The binder covered a surface of a bacterial SRPBCC domain-containing protein where helices, strands and loops meet, mixing aromatic and aliphatic side chains with polar and charged ones. All structures and binding outcomes described here came from computational prediction, and none was measured in an experiment.

Target sequence: MTERSFTTTNVVDQTPMEVFDAVNNVRGWWSTDIDGPTDVAGAEFSYHYQDIHRHRFKIVEFVPGETVEWLCVEGYFNFTADPQERTDTRIRFDISPEGEGTRLRFTHVGLTRHHECYDVCANAWGGYVGSSLKTLIATGSGDRNNEVRNAEALQQRH

Starting design, a helical minibinder of 80 residues: GHDPESSKEAMRAIQAILREAYGFNDIPEVMELLAEVRRLVDEHGNPEEAREIVEDALRKHPSLEDVMRAVKRAFRERFQ

The binder engaged mainly through its first two helices and the loop between them. Each variant was made from the running best, initially the starting design, and compared with it. Edits always refer to binder residues.

With Arg12→His + Met31→Glu + His61→Phe, the binder was predicted to bind worse. It could not be placed reliably on the target. Arg12 had hydrogen-bonded to the backbone of target Arg113, and Met31 had rested against target Ile52 and His53, where a carboxylate may be costly to bury. No single edit could be blamed.

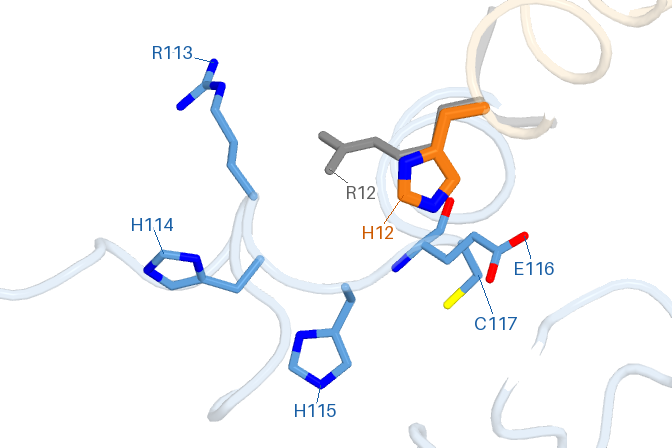
Arg12→His overlaid on the earlier pose near target Arg113 and Glu116, with the old side chain gray, the new one orange and target residues blue. In every panel, a dashed line is a polar contact in that particular model; the discussion ignores those that don't recur across predictions.

The predicted outcome of Ile27→Met + Arg38→Glu was a large loss of binding, with no dependable placement. Ile27 had touched target Asn150 and Leu154, while Arg38 had formed a salt bridge with target Glu116. Reversing that charge plausibly turned attraction into repulsion.

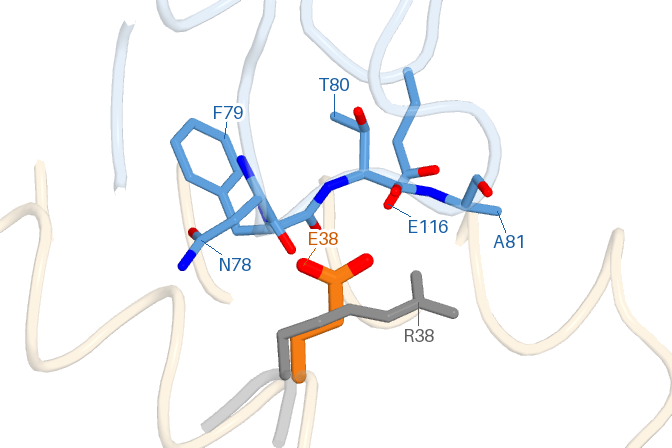
Arg38→Glu overlaid on the earlier pose near target Phe79 and Glu116.

Versus the running best, Phe24→Trp + Glu32→Ser was predicted to bind about equally well. The larger ring kept its contact with target Arg149 and also reached Ala124, Gly127 and Tyr128, while serine lost the hydrogen bond to target Tyr49. Gain and loss may have cancelled, and the starting design stayed.

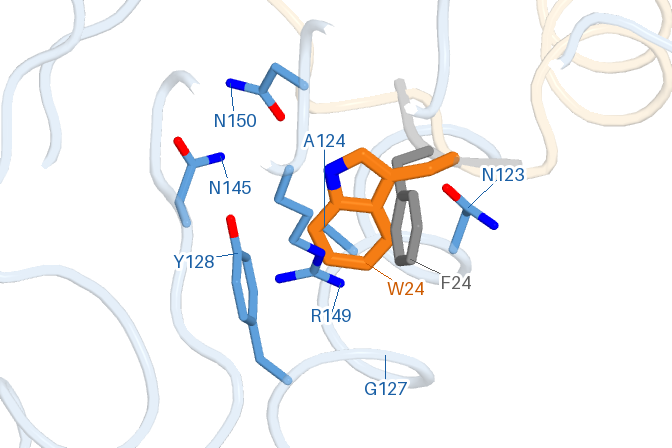
Phe24→Trp beside target Ala124, Gly127, Tyr128 and Arg149.

When Tyr22→Phe + Phe24→Trp + Met31→Leu was made, predicted binding was far better, and this became the running best. The binder shifted, and position 22 gave up target Leu154 and Arg157. The backbones of Phe22 and Trp24 hydrogen-bonded to target Asn123, and the indole spread over target Gly127, Tyr128, Ser131, Ser132 and Asp143. Leu31 exchanged target Ile52 for Phe77 and Phe79, natural partners for a nonpolar side chain, and binder Arg19 gained a salt bridge to target Asp119. Since tryptophan had brought no net gain in the previous variant, the benefit probably depended on the combination.

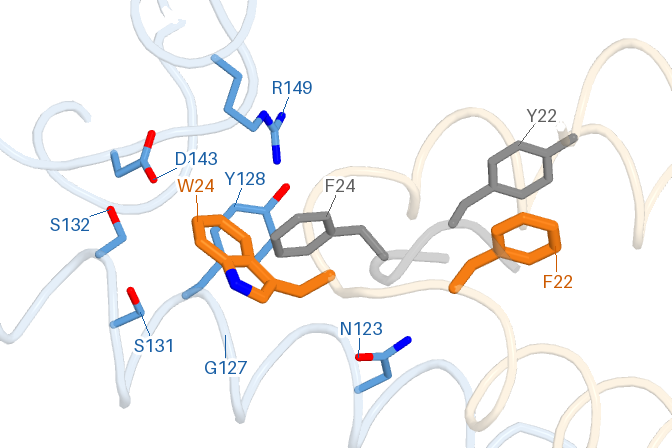
Phe24→Trp and Tyr22→Phe with target Asn123, Gly127, Tyr128 and Ser131.

The computed result of Lys8→Ile + Leu31→Lys + Glu32→Gln was a steep drop in binding. The binder's position became uncertain. Lys8 had touched target Glu116 and Glu32 had hydrogen-bonded to target Tyr49 and Gln50, but the likeliest problem was a charge replacing Leu31 against the target's two phenylalanines.

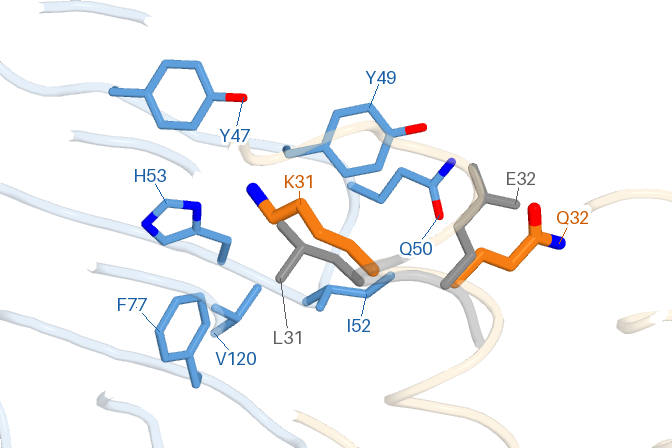
Leu31→Lys and Glu32→Gln overlaid on the earlier pose near target Tyr49, Gln50 and Phe77.

Against the running best, Lys8→Ala + Gln15→Phe was expected to bind far worse, and no trustworthy complex emerged. Gln15 had hydrogen-bonded to the backbone of target Glu116 and Val120. A phenyl ring cannot make those bonds, which may have mattered more than shortening Lys8.

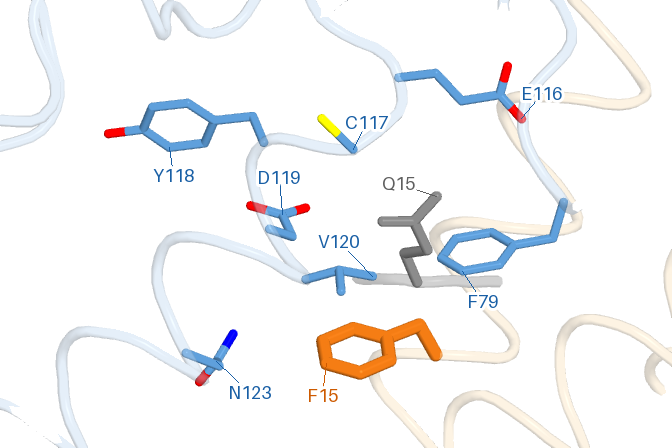
Gln15→Phe near target Glu116, Cys117 and Val120.

With Glu32→Ala + Leu34→Tyr, modelled binding was far worse. Alanine lost the hydrogen bonds to target Tyr49 and Gln50. Tyr34 kept target Phe79 and bonded to Glu116 but left Val120, and the binder shifted, breaking Phe22's backbone bond to target Asn123. The ring may have been too bulky for leucine's place.

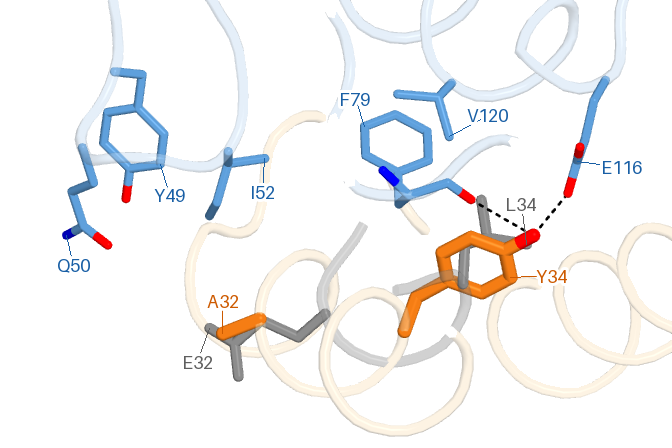
Leu34→Tyr and Glu32→Ala with target Tyr49, Phe79, Glu116 and Val120.

The predicted outcome of Pro28→Leu + Ala35→Ser was a gain in binding, and both edits were carried forward. Leu28 kept target Tyr49 and also reached Asn145. Ser35 stayed against target Ile52 and added a hydrogen bond to Asn78, which alanine's methyl group could not offer. Each added a contact while keeping an old one, so either could have helped.

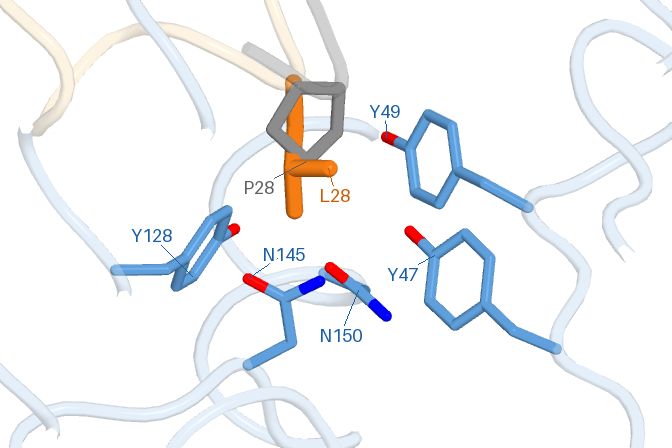
Pro28→Leu beside target Tyr49 and Asn145.

Versus the new running best, Lys8→Arg + Ala16→Lys + Arg39→Glu was computed to bind about equally well and was not kept. Arg8 added a hydrogen bond to the backbone of target His114, without evident benefit. Positions 16 and 39 hardly met the target before or after, which probably explains their tolerance of altered charge.

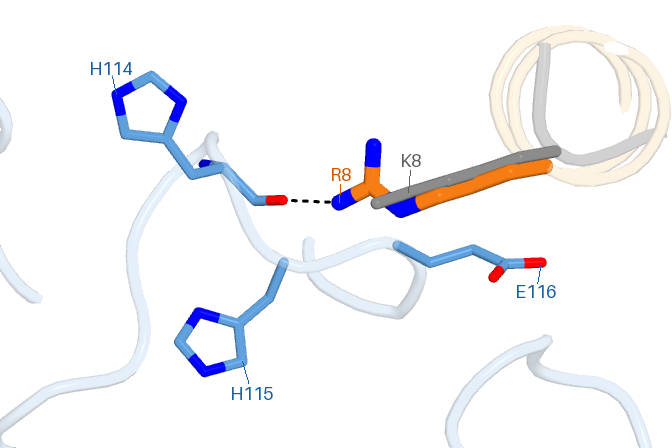
Lys8→Arg near target His114, His115 and Glu116.

With Arg19→Val + Glu32→Thr, the binder was expected to bind about as well, leaving the running best unchanged. Valine lost the salt bridge to target Asp119 but lay against Asp119, Val120 and Asn123, and removing a positive charge near target Arg113 may have compensated. Threonine preserved a hydrogen bond to target Tyr49.

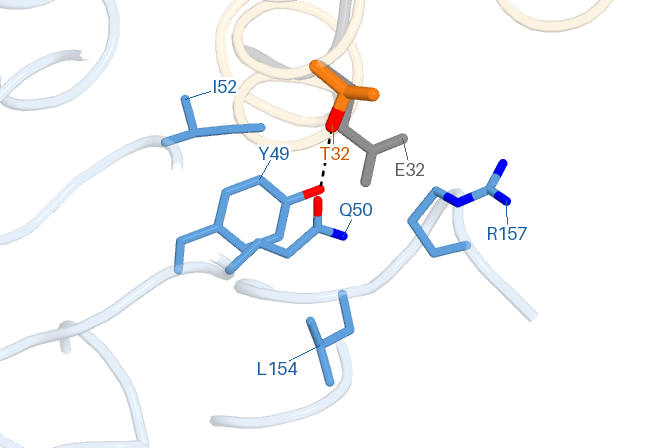
Glu32→Thr near target Tyr49, Gln50 and Ile52.

The modelled outcome of Gly23→Gln + Leu34→Tyr was a large loss of binding. Tyr34 retained leucine's partners, but binder residues 22 and 24 both lost their backbone bonds to target Asn123. Glycine may allow a loop shape that glutamine resists, although Tyr34, also present in an earlier large loss, remained a suspect.

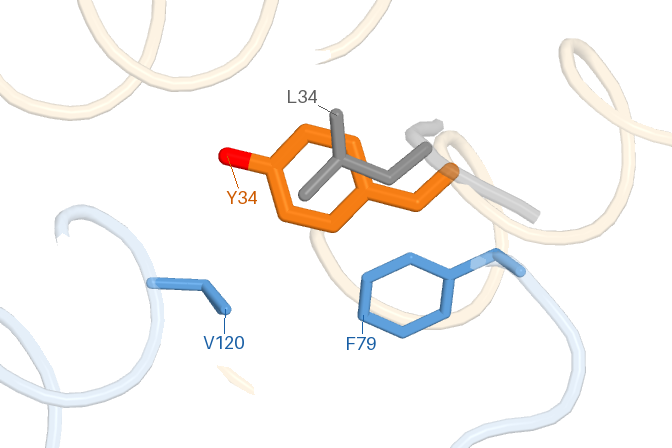
Leu34→Tyr beside target Phe79 and Val120.

Compared with the running best, Arg19→Tyr + Gly23→Asp + Leu28→Glu was predicted to bind worse. Glu28 made hydrogen bonds to target Tyr47 and Asn145, but the salt bridge to target Asp119 disappeared. Replacing glycine again coincided with Phe22 losing its bond to target Asn123, suggesting a disturbed loop.

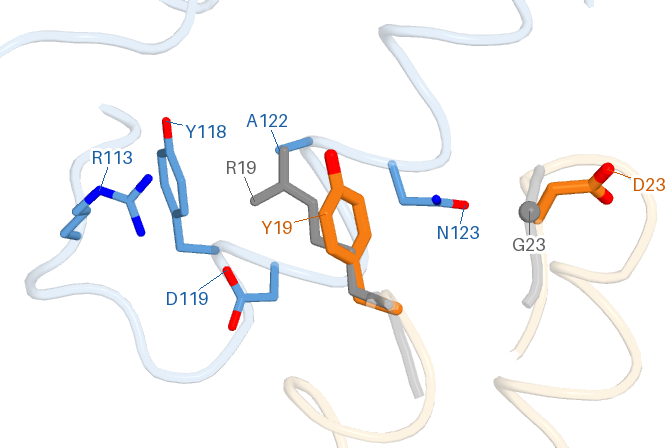
Arg19→Tyr and Gly23→Asp near target Asp119 and Asn123.

When Arg19→Leu + Phe22→Leu + Leu28→Val was made, computed binding weakened. Val28 kept the same partners, and Leu19 made the same contacts as the tolerated valine at that position. That pointed tentatively to Leu22, which lost the backbone bond to target Asn123 and only grazed Arg157.

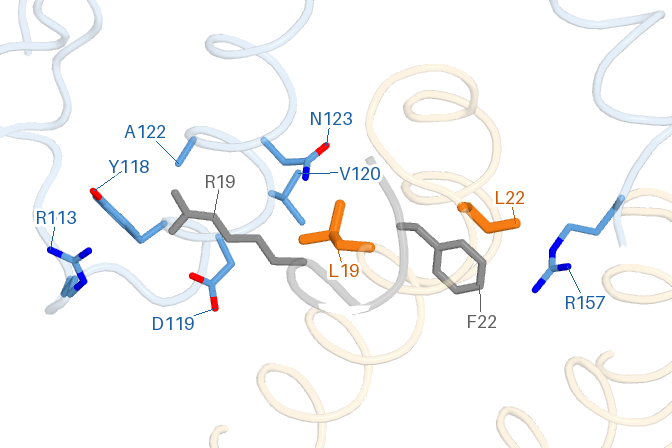
Arg19→Leu and Phe22→Leu with target Asp119, Asn123 and Arg157.

The expected result of Arg19→Gln + Ser35→Val was a loss of binding. Gln19 traded the salt bridge for a hydrogen bond to target Asn123. Val35 touched target Ile52, Asn78 and Phe79 but had no hydroxyl to bond with Asn78, a possible reason for the decline.

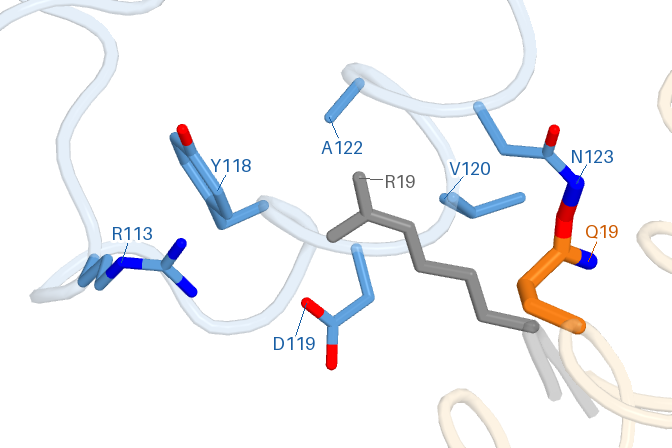
Arg19→Gln near target Asp119, Val120 and Asn123.

Versus the running best, Asn25→Pro + Ile27→Tyr + Ser35→Phe was predicted to bind far worse, with no reliable arrangement on the target. Asn25 had made little contact, but Ile27 had nestled among target Val120, Asn123, Ala124 and Tyr128. Large rings at 27 and 35 may have crowded the interface, and proline may have constrained the loop.

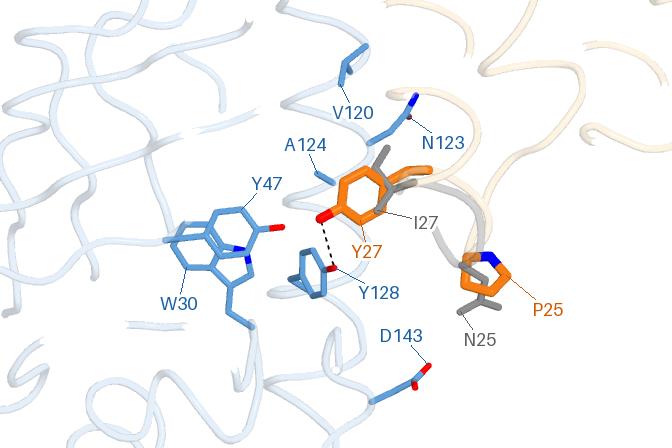
Ile27→Tyr and Asn25→Pro overlaid on the earlier pose near target Val120, Tyr128 and Asp143.

With Glu32→Val + Glu65→Arg, modelled binding was about the same, and neither edit was kept. Val32 exchanged the hydrogen bonds to target Tyr49 and Gln50 for contact with Arg157, suggesting that those bonds were dispensable. Arg65 only brushed target Gln156, against which glutamate had rested.

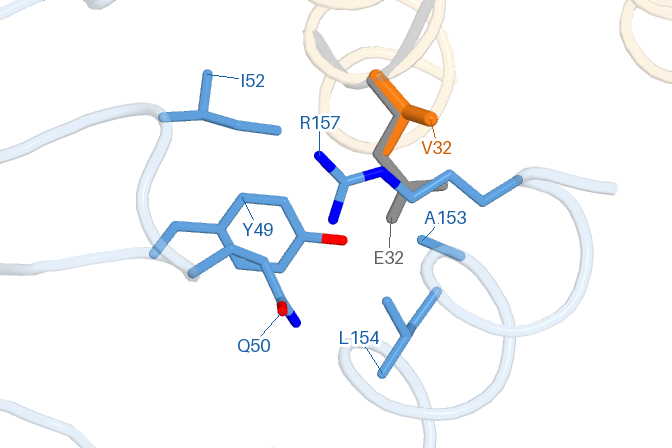
Glu32→Val with target Tyr49, Gln50 and Arg157.

The predicted outcome of Arg38→Ile + Glu65→Gln + Arg69→Ser was a large loss of binding, and the complex was left poorly defined. Position 65 had just tolerated a change, and Arg69 had no lasting target contact. Suspicion therefore fell on removing Arg38, whose side chain had hydrogen-bonded to the backbone of target Phe79.

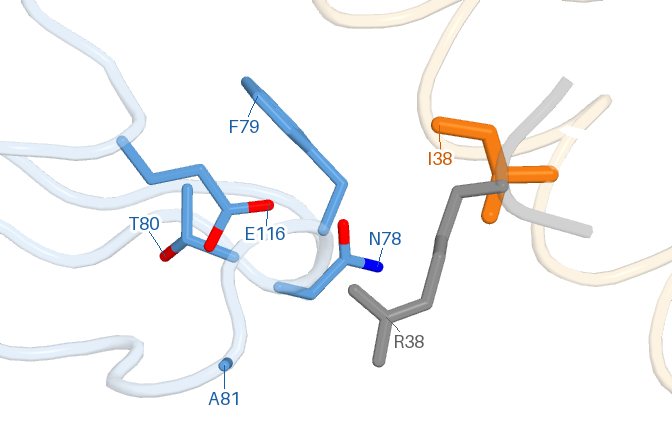
Arg38→Ile overlaid on the earlier pose near target Phe79 and Glu116.

Against the running best, Lys8→Ile + Ala16→Ser + Arg38→Lys was computed to bind about equally well and was not adopted. Ile8 touched target Ala81 and Glu116, and Ser16 stayed peripheral. Lys38 lay against target Phe79 without arginine's hydrogen bond, so a long, positive side chain may matter more than that bond.

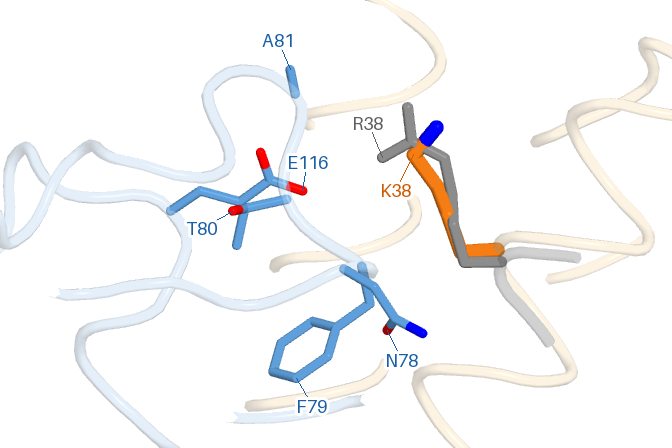
Arg38→Lys near target Phe79 and Glu116.

The best design overall carried Tyr22→Phe + Phe24→Trp + Pro28→Leu + Met31→Leu + Ala35→Ser and was predicted to bind far better than the start.

Final sequence: GHDPESSKEAMRAIQAILREAFGWNDILEVLELLSEVRRLVDEHGNPEEAREIVEDALRKHPSLEDVMRAVKRAFRERFQ

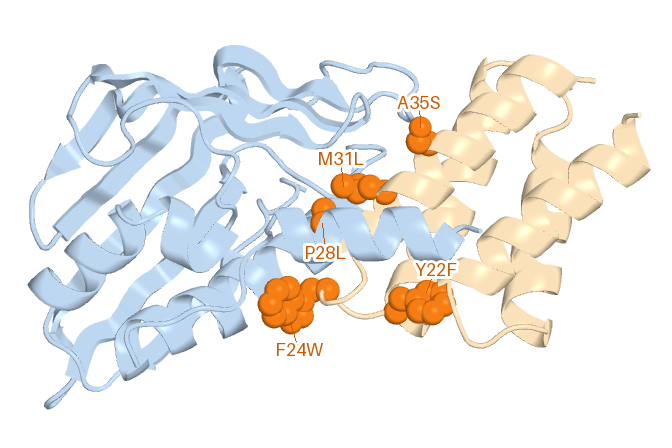
The final complex, with the target pale blue, the binder pale orange and side chains that differ from the start as orange spheres.

Because edits always came in groups, the preferences of single positions remain inferences. The predictions favored a nonpolar core on the binder: Trp24 over target Gly127 and Tyr128, Ile27 against target Val120 and Ala124, Leu28 on target Tyr49, and Leu31 and Leu34 by target Phe79. Around it, they favored a Phe22–Gly23–Trp24 loop presenting its backbone to target Asn123, Gln15 bonding to the target backbone, a small hydroxyl at 35 for target Asn78, and arginine or lysine at 38.

Binder positions 8, 16, 19, 32, 39 and 65 each accepted some substitutions with little predicted effect. The predictions disfavored variants that put a charge at 31, placed aromatic rings at 15, 27, 34 or 35, replaced Gly23, or removed the positive charge at 38.